# How a nanobody sits on a Rhodobacterales GST N-terminal domain-containing protein

The starting design is a 116-residue nanobody that brings all three CDRs and its own N terminus against the target, a GST N-terminal domain-containing protein from Rhodobacterales.

Starting design: QLQLVESGGGLVQAGGSMRLSCAASGTIRYFEVGWHRQAPGKQRELVAKILRDTTTYDDSVKGRFTISRDNTKNTVYLQMNSLKVEDTAVYYCAARSFYDYGKQYWGQGTQVTVSS

Target: MMILYHAPYSRSSTMVTLLHELDAIDAVTIQPVTIQRPGNADTKRDSRNPHPEGKVPFLTAGDDTVRERAAIVIYLCQCFPQAGLGRNFGDPDYGRFLSWLCYYQGVVEPVLVAKFTQMENDALKSSFGNFSEMSRNISEGLADKDYLLGQISAADILMASPFMFFPDFCPDDAKIKAWVRRLSERPSFAKTAQYDKELMSPHH

Structure prediction before any mutation:
């Protein structure tokens, strides 16, 4: 039995979207939990959340656990290969698939955090690059393609997600804007938004 | 949940000044906080926003309104000078953080009425 631990309007929302895209929403149990968020004066850890730091997303599969969004993406794509959103060792573009997922987790997320918090400096730029470099890398990676690997993959879902949730952070680049719009029109994102809205209802 | 409470609204003559306050129930250090307004029969529109030291203003209020923050009091202010009748609206405080992934928190609003 697989359980995805999820909080509405969080980075785990992208994992719910991925489950819809994998046609696996009924095969994985979603356990809503609360998480500690900036600005909440009296929050405590949710005892239902097994994540060692009280964060989301977190995935359990029997005795196995998976944390970090990029790892969860790889794991779920291997569990549910029929949608063709993953790549495995030996597949064409496997290295590029892994690279994009790791680029999101290790570069895009820190670059966007630094930009949002206005904590950019030379050390961060040297280690992770900046918003301009990130934007160029995504645009060049798209090239003349509709998606990062040509055909849609889970890399698109993860990489584009921050630009859907924070449109002000979408690079001012025509290819990136078209790519984000193309992905945002998929039903999976609307289904996730509705689910998160329902979880925030007063009766919960 | 972050709660936002506006205060400072009321009636003022055209050309006058008024300061709105938005008190937050917790730290807003890494929040983007903004003031929006909704005039009768119109859509809610952004007036000003602040993220750390960076401020953004709608063109209609530039030079007249100033947004500022006091992180020790978890409070954001909107100083409104040279008020015009067209500034009449309900003013709402709004906040969001990168960590809430699209969730925007809203206050209940405070009425500002500018009389001629």
């Amino acid at each position: 039995m697989m359980i995805l631990y999820h909080a509405p309007y969080s980075r785990s929302s992208t994992m719910v979207t991925l489950l819809h895209e994998l046609d696996a929403i009924d095969a994985v149990t979603i356990q809503p939990v609360t998480i500690q968020r900036p600005g909440n004066a009296d929050t405590k850890r949710d005892s239902r959340n097994p994540h060692p730091e009280g964060k989301v997303p977190f995935l359990t599969a029997g005795d196995d656990t998976v944390r970090e969004r990029a790892a969860i993406v790889i794991y779920l794509c291997q569990c549910f290969p029929q949608a063709g959103l993953g790549r495995n060792f030996g597949d064409p573009d496997y290295g590029r698939f892994l690279s994009w997922l790791c680029y999101y987790q290790g570069v895009v997320e820190p670059v966007l955090v630094a930009k949002f918090t206005q904590m950019e400096n030379d050390a961060l730029k040297s280690s992770f690059g900046n918003f301009s470099e990130m934007s160029r890398n995504i645009s060049e990676g798209l090239a003349d393609k509709d998606y990062l690997l040509g055909q849609i993959s889970a890399a698109d879902i993860l990489m584009a997600s921050p630009f859907m949730f924070f449109p002000d952070f979408c690079p001012d680049d025509a290819k990136i804007k078209a790519w984000v719009r193309r992905l945002s029109e998929r039903p999976s994102f609307a289904k996730t938004a509705q689910y998160d809205k329902e979880l925030m209802s007063p009766h919960h | 949940q972050l709660q936002l409470v506006e205060s400072g609204g009321g009636l003022v003559q055209a050309g006058g000044s008024m300061r709105l306050s938005c008190a937050a129930s917790g730290t807003i250090r890494y929040f983007e906080v903004g003031w929006h307004r909704q005039a009768p029969g119109k859509q809610r529109e952004l007036v000003a926003k602040i993220l750390r030291d960076t401020t953004t203003y709608d063109d209609s209020v530039k030079g007249r309104f100033t947004i500022s923050r006091d992180n020790t009091k978890n409070t954001v202010y909107l100083q409104m000078n040279s008020l015009k009748v067209e500034d009449t609206a309900v003013y709402y405080c709004a906040a969001r953080s990168f960590y809430d992934y699209g969730k925007q928190y809203w206050g209940q609003g405070t009425q500002v009425t500018v009389s001629s």

Numbering runs sequentially along each chain and follows no antibody scheme. Every structure here is computed, and every change in binding is a prediction rather than a measurement.

In the binder's CDR3, Phe98 lies against a mostly hydrophobic target patch that includes Leu112, Val113, Phe116, Phe166 and Phe169. Nearby, binder Tyr99 rests on target Pro38, and binder Asp100 pairs with target Arg37. CDR2 meets the target around Thr117 and Gln118, while CDR1 reaches both Thr117 and the target loop carrying Pro38 and Gly39. The binder's Lys49 and Arg96 form salt bridges with target Asp168.

Each trial edits the best design so far, called the template, and is judged against it.

## The CDR2 edge and the middle of CDR3

The first trial, D53T, is predicted to be harmless but no real gain, so the template stays as it is. Binder Asp53 only grazes target Gln118, and threonine does the same. In this pose, neither side chain seems engaged enough to matter.

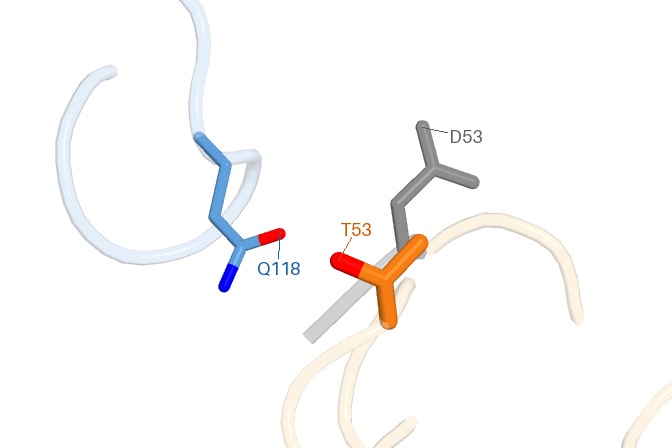
D53T beside target Gln118, with the old side chain in gray, the new one in orange and the target in blue. In every panel, a dashed line is a polar contact in that particular model; the discussion ignores those that don't recur across predictions.

Y101A, in CDR3, is predicted to be harmful and is dropped. The binder's tyrosine lies against target Tyr9, Ser10, Arg11, Phe165 and Phe166, bridging stretches that are far apart in sequence. Alanine's methyl group probably cannot fill that space, although the variant's placement is too uncertain to say which contacts survive.

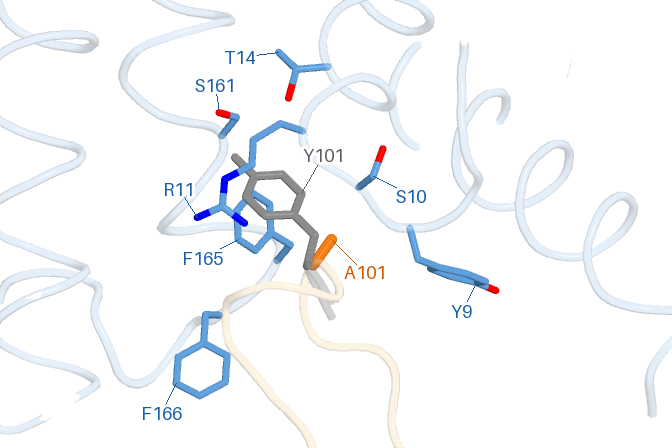
Y101A among target Tyr9, Ser10, Arg11, Phe165 and Phe166.

Next door, D100G is predicted to be very harmful and is also discarded. Glycine removes the carboxylate that pairs with target Arg37 and makes the backbone more flexible. Either effect could unsettle CDR3, and with no reliable pose for the variant, they cannot be told apart.

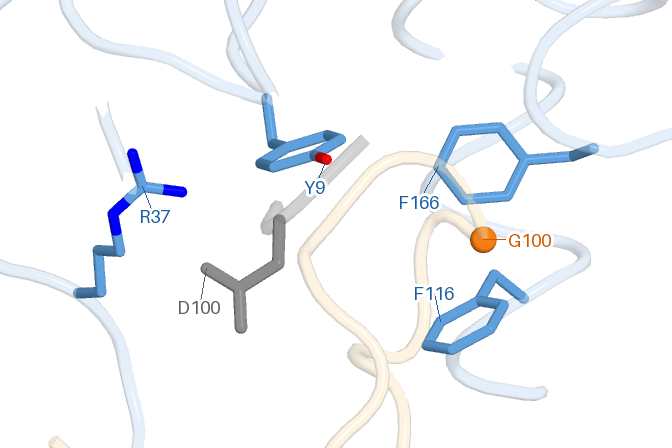
D100G laid onto the template's pose, with target Tyr9, Arg37, Phe116 and Phe166.

## CDR3 between the Pro38 loop and the helices

S97W is predicted to be very helpful, and this variant becomes the template. Binder Ser97 scarcely reaches target Phe116 and Phe166, whereas tryptophan settles against target Pro38. A broad aromatic face is a good partner for a proline ring.

The whole binder also shifts. Its Leu2 gains a backbone-to-backbone hydrogen bond with target Gly39, its Tyr30 reaches target Met119, and its Phe98 meets target Thr117. In exchange, binder Gln1 and Thr54 lose their hydrogen bonds to target Asn40 and Gln118, respectively, and binder Leu51 eases off target Phe116. The benefit may owe as much to this reseating as to the ring's own contact.

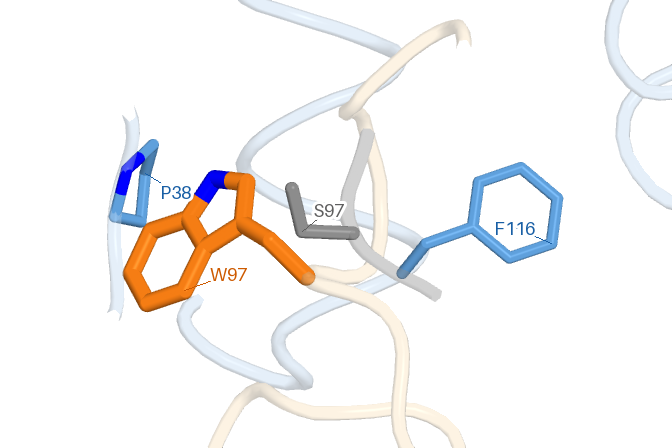
S97W with target Pro38 and Phe116.

The prediction for Y99L is harmful, so tyrosine stays. In the shifted pose, binder Tyr99 hydrogen-bonds to target Glu109 and nestles against Val113, Pro162, Phe166 and Phe169. Leucine keeps only the contacts with the phenylalanines. Elsewhere, binder Asp100 gains packing against target Arg37, while binder Tyr101 loses target Arg11. Leucine appears to suit the greasy part of this pocket while offering nothing to its glutamate.

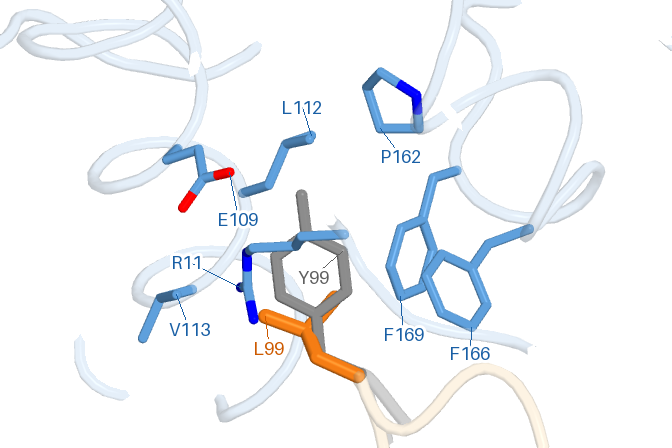
Y99L among target Glu109, Val113, Pro162, Phe166 and Phe169.

K103L is predicted to be harmless, with little change either way, and is not adopted. Both side chains lie against target Arg37, so leucine can apparently stand in for lysine's hydrocarbon stem. Binder Tyr99 loses touch with target Val113, and binder Tyr105 loses a hydrogen bond to the backbone of target Asn40, at no evident cost here.

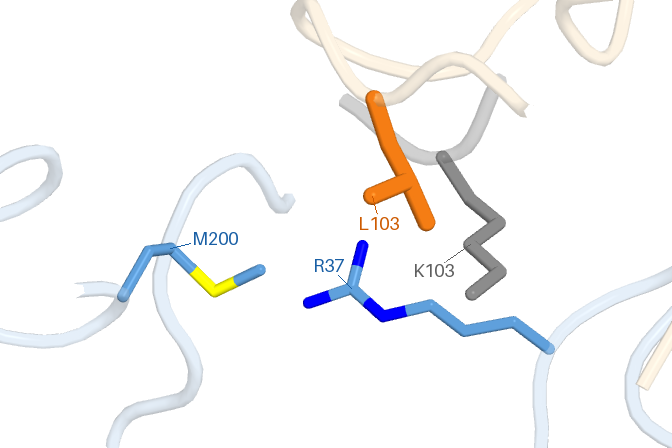
K103L with target Arg37 and Met200.

## CDR2 along Phe116 to Gln118

Tried on the template that carries Trp97, D53T is predicted to be helpful and is carried forward. Aspartate still only brushes target Gln118, but threonine now hydrogen-bonds to it. The shifted pose has plausibly brought that amide within reach of threonine's hydroxyl. An edit that makes no difference in one pose can deserve another look once the binder moves.

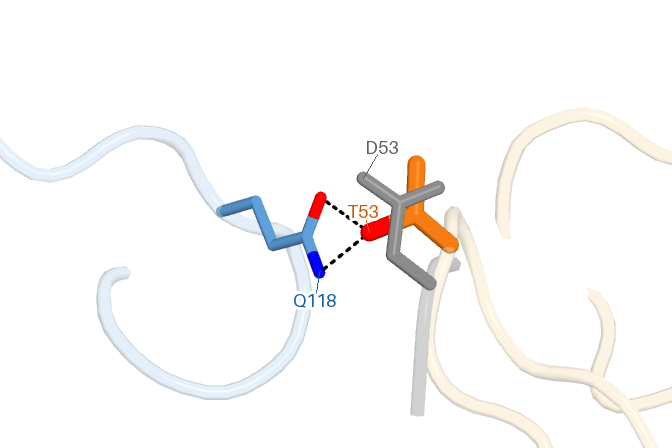
D53T next to target Gln118.

L51R comes out as very harmful in the prediction, and the template keeps its leucine. Locally, the edit looks attractive: binder Leu51 hardly meets target Phe116 or Gln118, while arginine lies against Phe116 and hydrogen-bonds to its backbone.

However, the pose moves again. Some starting contacts return, joining binder Gln1, Arg96 and Phe98 to target Asn40, Asp168 and Leu112, respectively. Meanwhile, binder Leu2 loses its bond to target Gly39, and binder Arg52 loses both its hydrogen bond and its packing with target Thr117. Making room for the long side chain probably costs more than the new contacts repay.

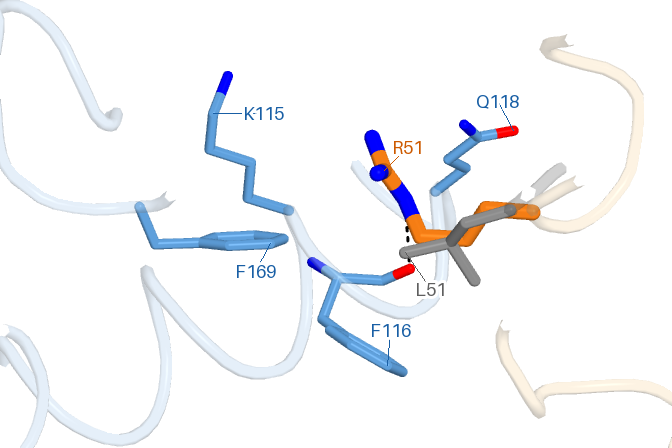
L51R with target Lys115, Phe116, Gln118 and Phe169.

## CDR3 beside Arg37 and Glu109

With Thr53 in the template, K103L is predicted to be harmful and is left out. Leucine again rests on target Arg37, and the binder again loses the contact from its Tyr99 to target Val113 and the bond from its Tyr105 to target Asn40. This time Tyr99 also picks up target Arg11. Such similar contacts do not explain the different outcome.

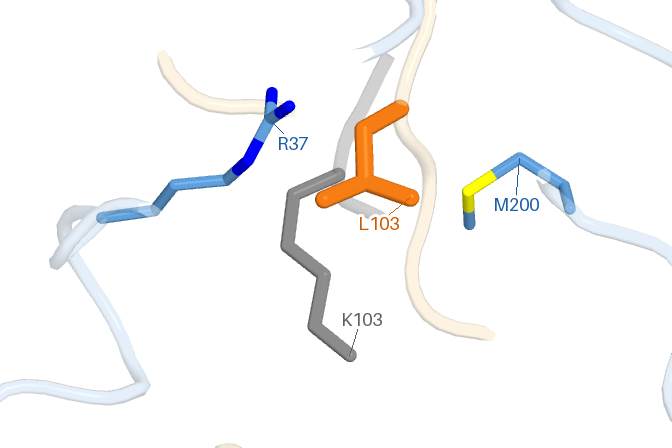
K103L alongside target Arg37 and Met200.

Y99F is predicted to be very harmful, so it goes no further. Phenylalanine still occupies the target pocket, touching Glu109, Leu112, Pro162, Phe166, Phe169 and Arg11, but it loses Val113 and cannot hydrogen-bond to Glu109. Binder Tyr105 also loses its bond to target Asn40.

Covering a carboxylate without giving it a polar partner is generally costly, which would fit both phenylalanine and leucine at this position. Why phenylalanine takes the larger penalty is unclear from the contacts, and the two edits are made on different templates.

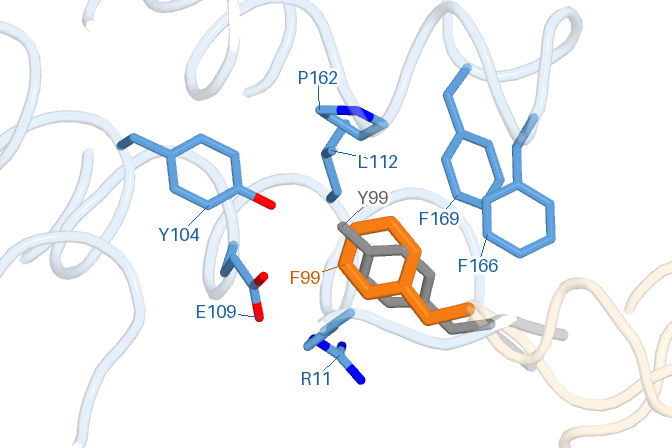
Y99F among target Arg11, Glu109, Leu112, Pro162, Phe166 and Phe169.

## The Thr117 rim and CDR3

In CDR2, R52G is predicted to be very harmful and is rejected. Binder Arg52 hydrogen-bonds to the backbone of target Thr117 and lies along Thr117 and Gln118. Glycine leaves only a faint contact with Gln118, and binder Tyr99 trades target Leu112 for Arg11. Arginine's long stem and hydrogen-bonding tip seem to hold down this rim of the interface.

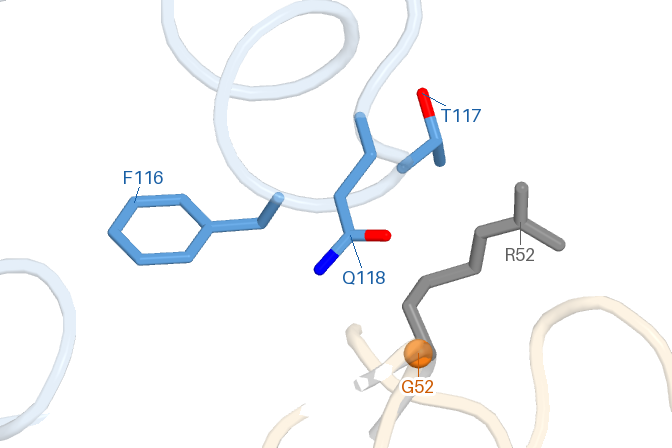
R52G with target Phe116, Thr117 and Gln118.

Q104P, in CDR3, is predicted to be helpful and joins the template. Neither glutamine nor proline makes a lasting contact with the target, and the only contact change is that binder Lys103 comes away from target Arg37. That does not account for the gain. Proline restricts the backbone and might favor the loop's bound shape, but this is conjecture.

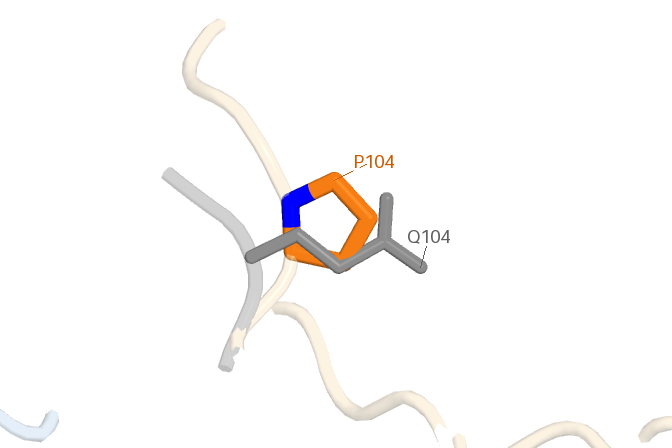
Q104P, with no target residue close enough to be drawn.

For Y30R, in CDR1, the predicted effect is very harmful, and the template is unchanged. The binder's tyrosine rests on target Thr117, whereas arginine finds no stable partner. The losses spread to the other loops: binder Arg52 stops packing against Thr117, binder Thr53 loses its bond to target Gln118, and binder Phe98 leaves target Val113. The ring may therefore help seat its neighbors as well as itself.

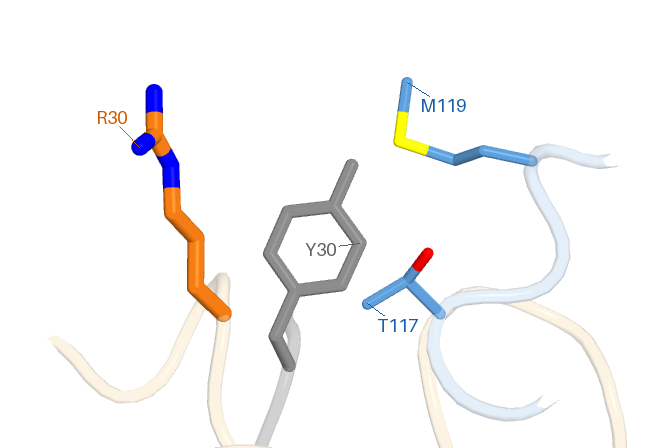
Y30R with target Thr117 and Met119.

Y99R is predicted to be harmful and is set aside. Arginine forms a salt bridge with target Glu109 and stays against Phe166 and Phe169, but it gives up Leu112, Val113 and Pro162. It also brings positive charge close to target Arg11 and Arg69. The bond from binder Thr54 to target Gln118, present again in this template, disappears too. Repulsion and poorer packing likely outweigh the new ion pair.

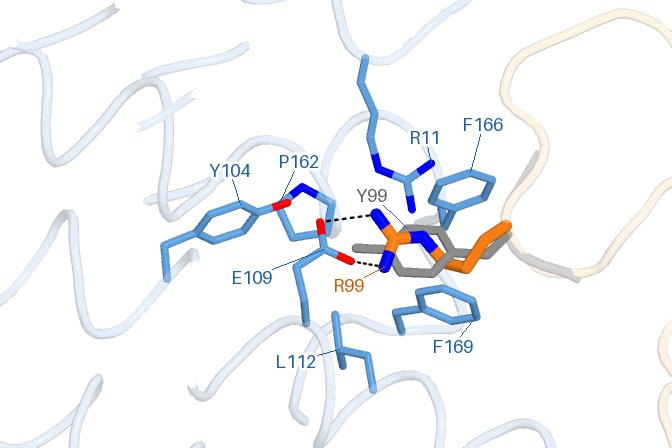
Y99R among target Arg11, Glu109, Leu112, Pro162, Phe166 and Phe169.

R52H has a harmful predicted effect and is not kept. Histidine preserves the packing against target Thr117 and Gln118 but lacks arginine's hydrogen bond to the Thr117 backbone, and binder Thr54 loses its bond to Gln118. Read alongside the larger penalty for glycine, this suggests that packing and hydrogen bonding both contribute here.

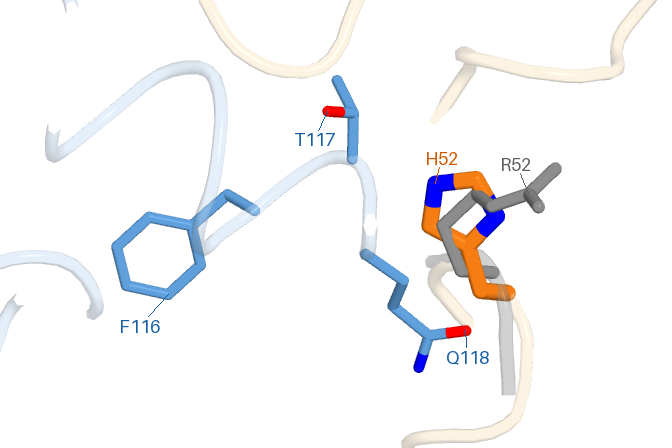
R52H with target Phe116, Thr117 and Gln118.

## The interface as a whole

The best design carries D53T, S97W and Q104P, and together they are predicted to be very helpful relative to the start. Its interface is modelled with confidence, though real binding remains untested.

Final design: QLQLVESGGGLVQAGGSMRLSCAASGTIRYFEVGWHRQAPGKQRELVAKILRTTTTYDDSVKGRFTISRDNTKNTVYLQMNSLKVEDTAVYYCAARWFYDYGKPYWGQGTQVTVSS

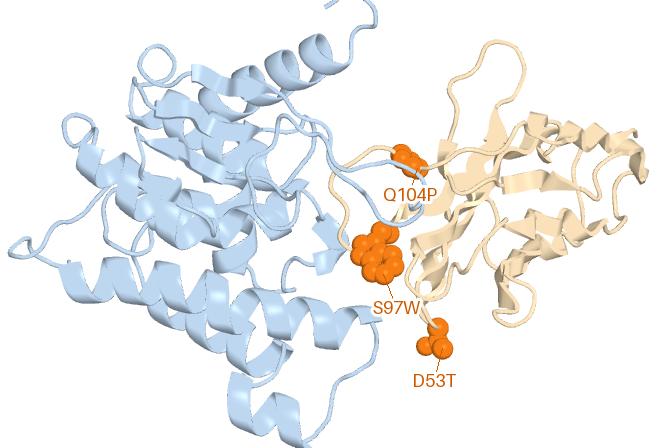
The final complex, with the target in pale blue, the binder in pale orange and the side chains changed by D53T, S97W and Q104P as orange spheres.

The predictions favor an aromatic-rich CDR3. Binder Trp97 covers target Pro38, and binder Tyr101 spans the surface from target Tyr9 to Phe166. Binder position 99 does best with tyrosine, which offers both a ring for the hydrophobic pocket and a hydroxyl for target Glu109. The same loop favors aspartate at 100, facing target Arg37, and proline at 104, away from the target. Binder Phe98 and the salt bridge from binder Lys49 to target Asp168 are also part of the interface, though no trial tests them.

Along the target's Thr117 and Gln118, the predictions favor an aromatic ring at binder position 30, a long hydrogen-bond donor at 52 and, once Trp97 is present, a small hydroxyl side chain at 53. They argue against trimming binder positions 52, 100 or 101 to tiny residues, against arginine at 30, 51 or 99, and against a purely hydrophobic residue at 99. Leucine at 103 is neutral at best, so lysine is the safer choice there.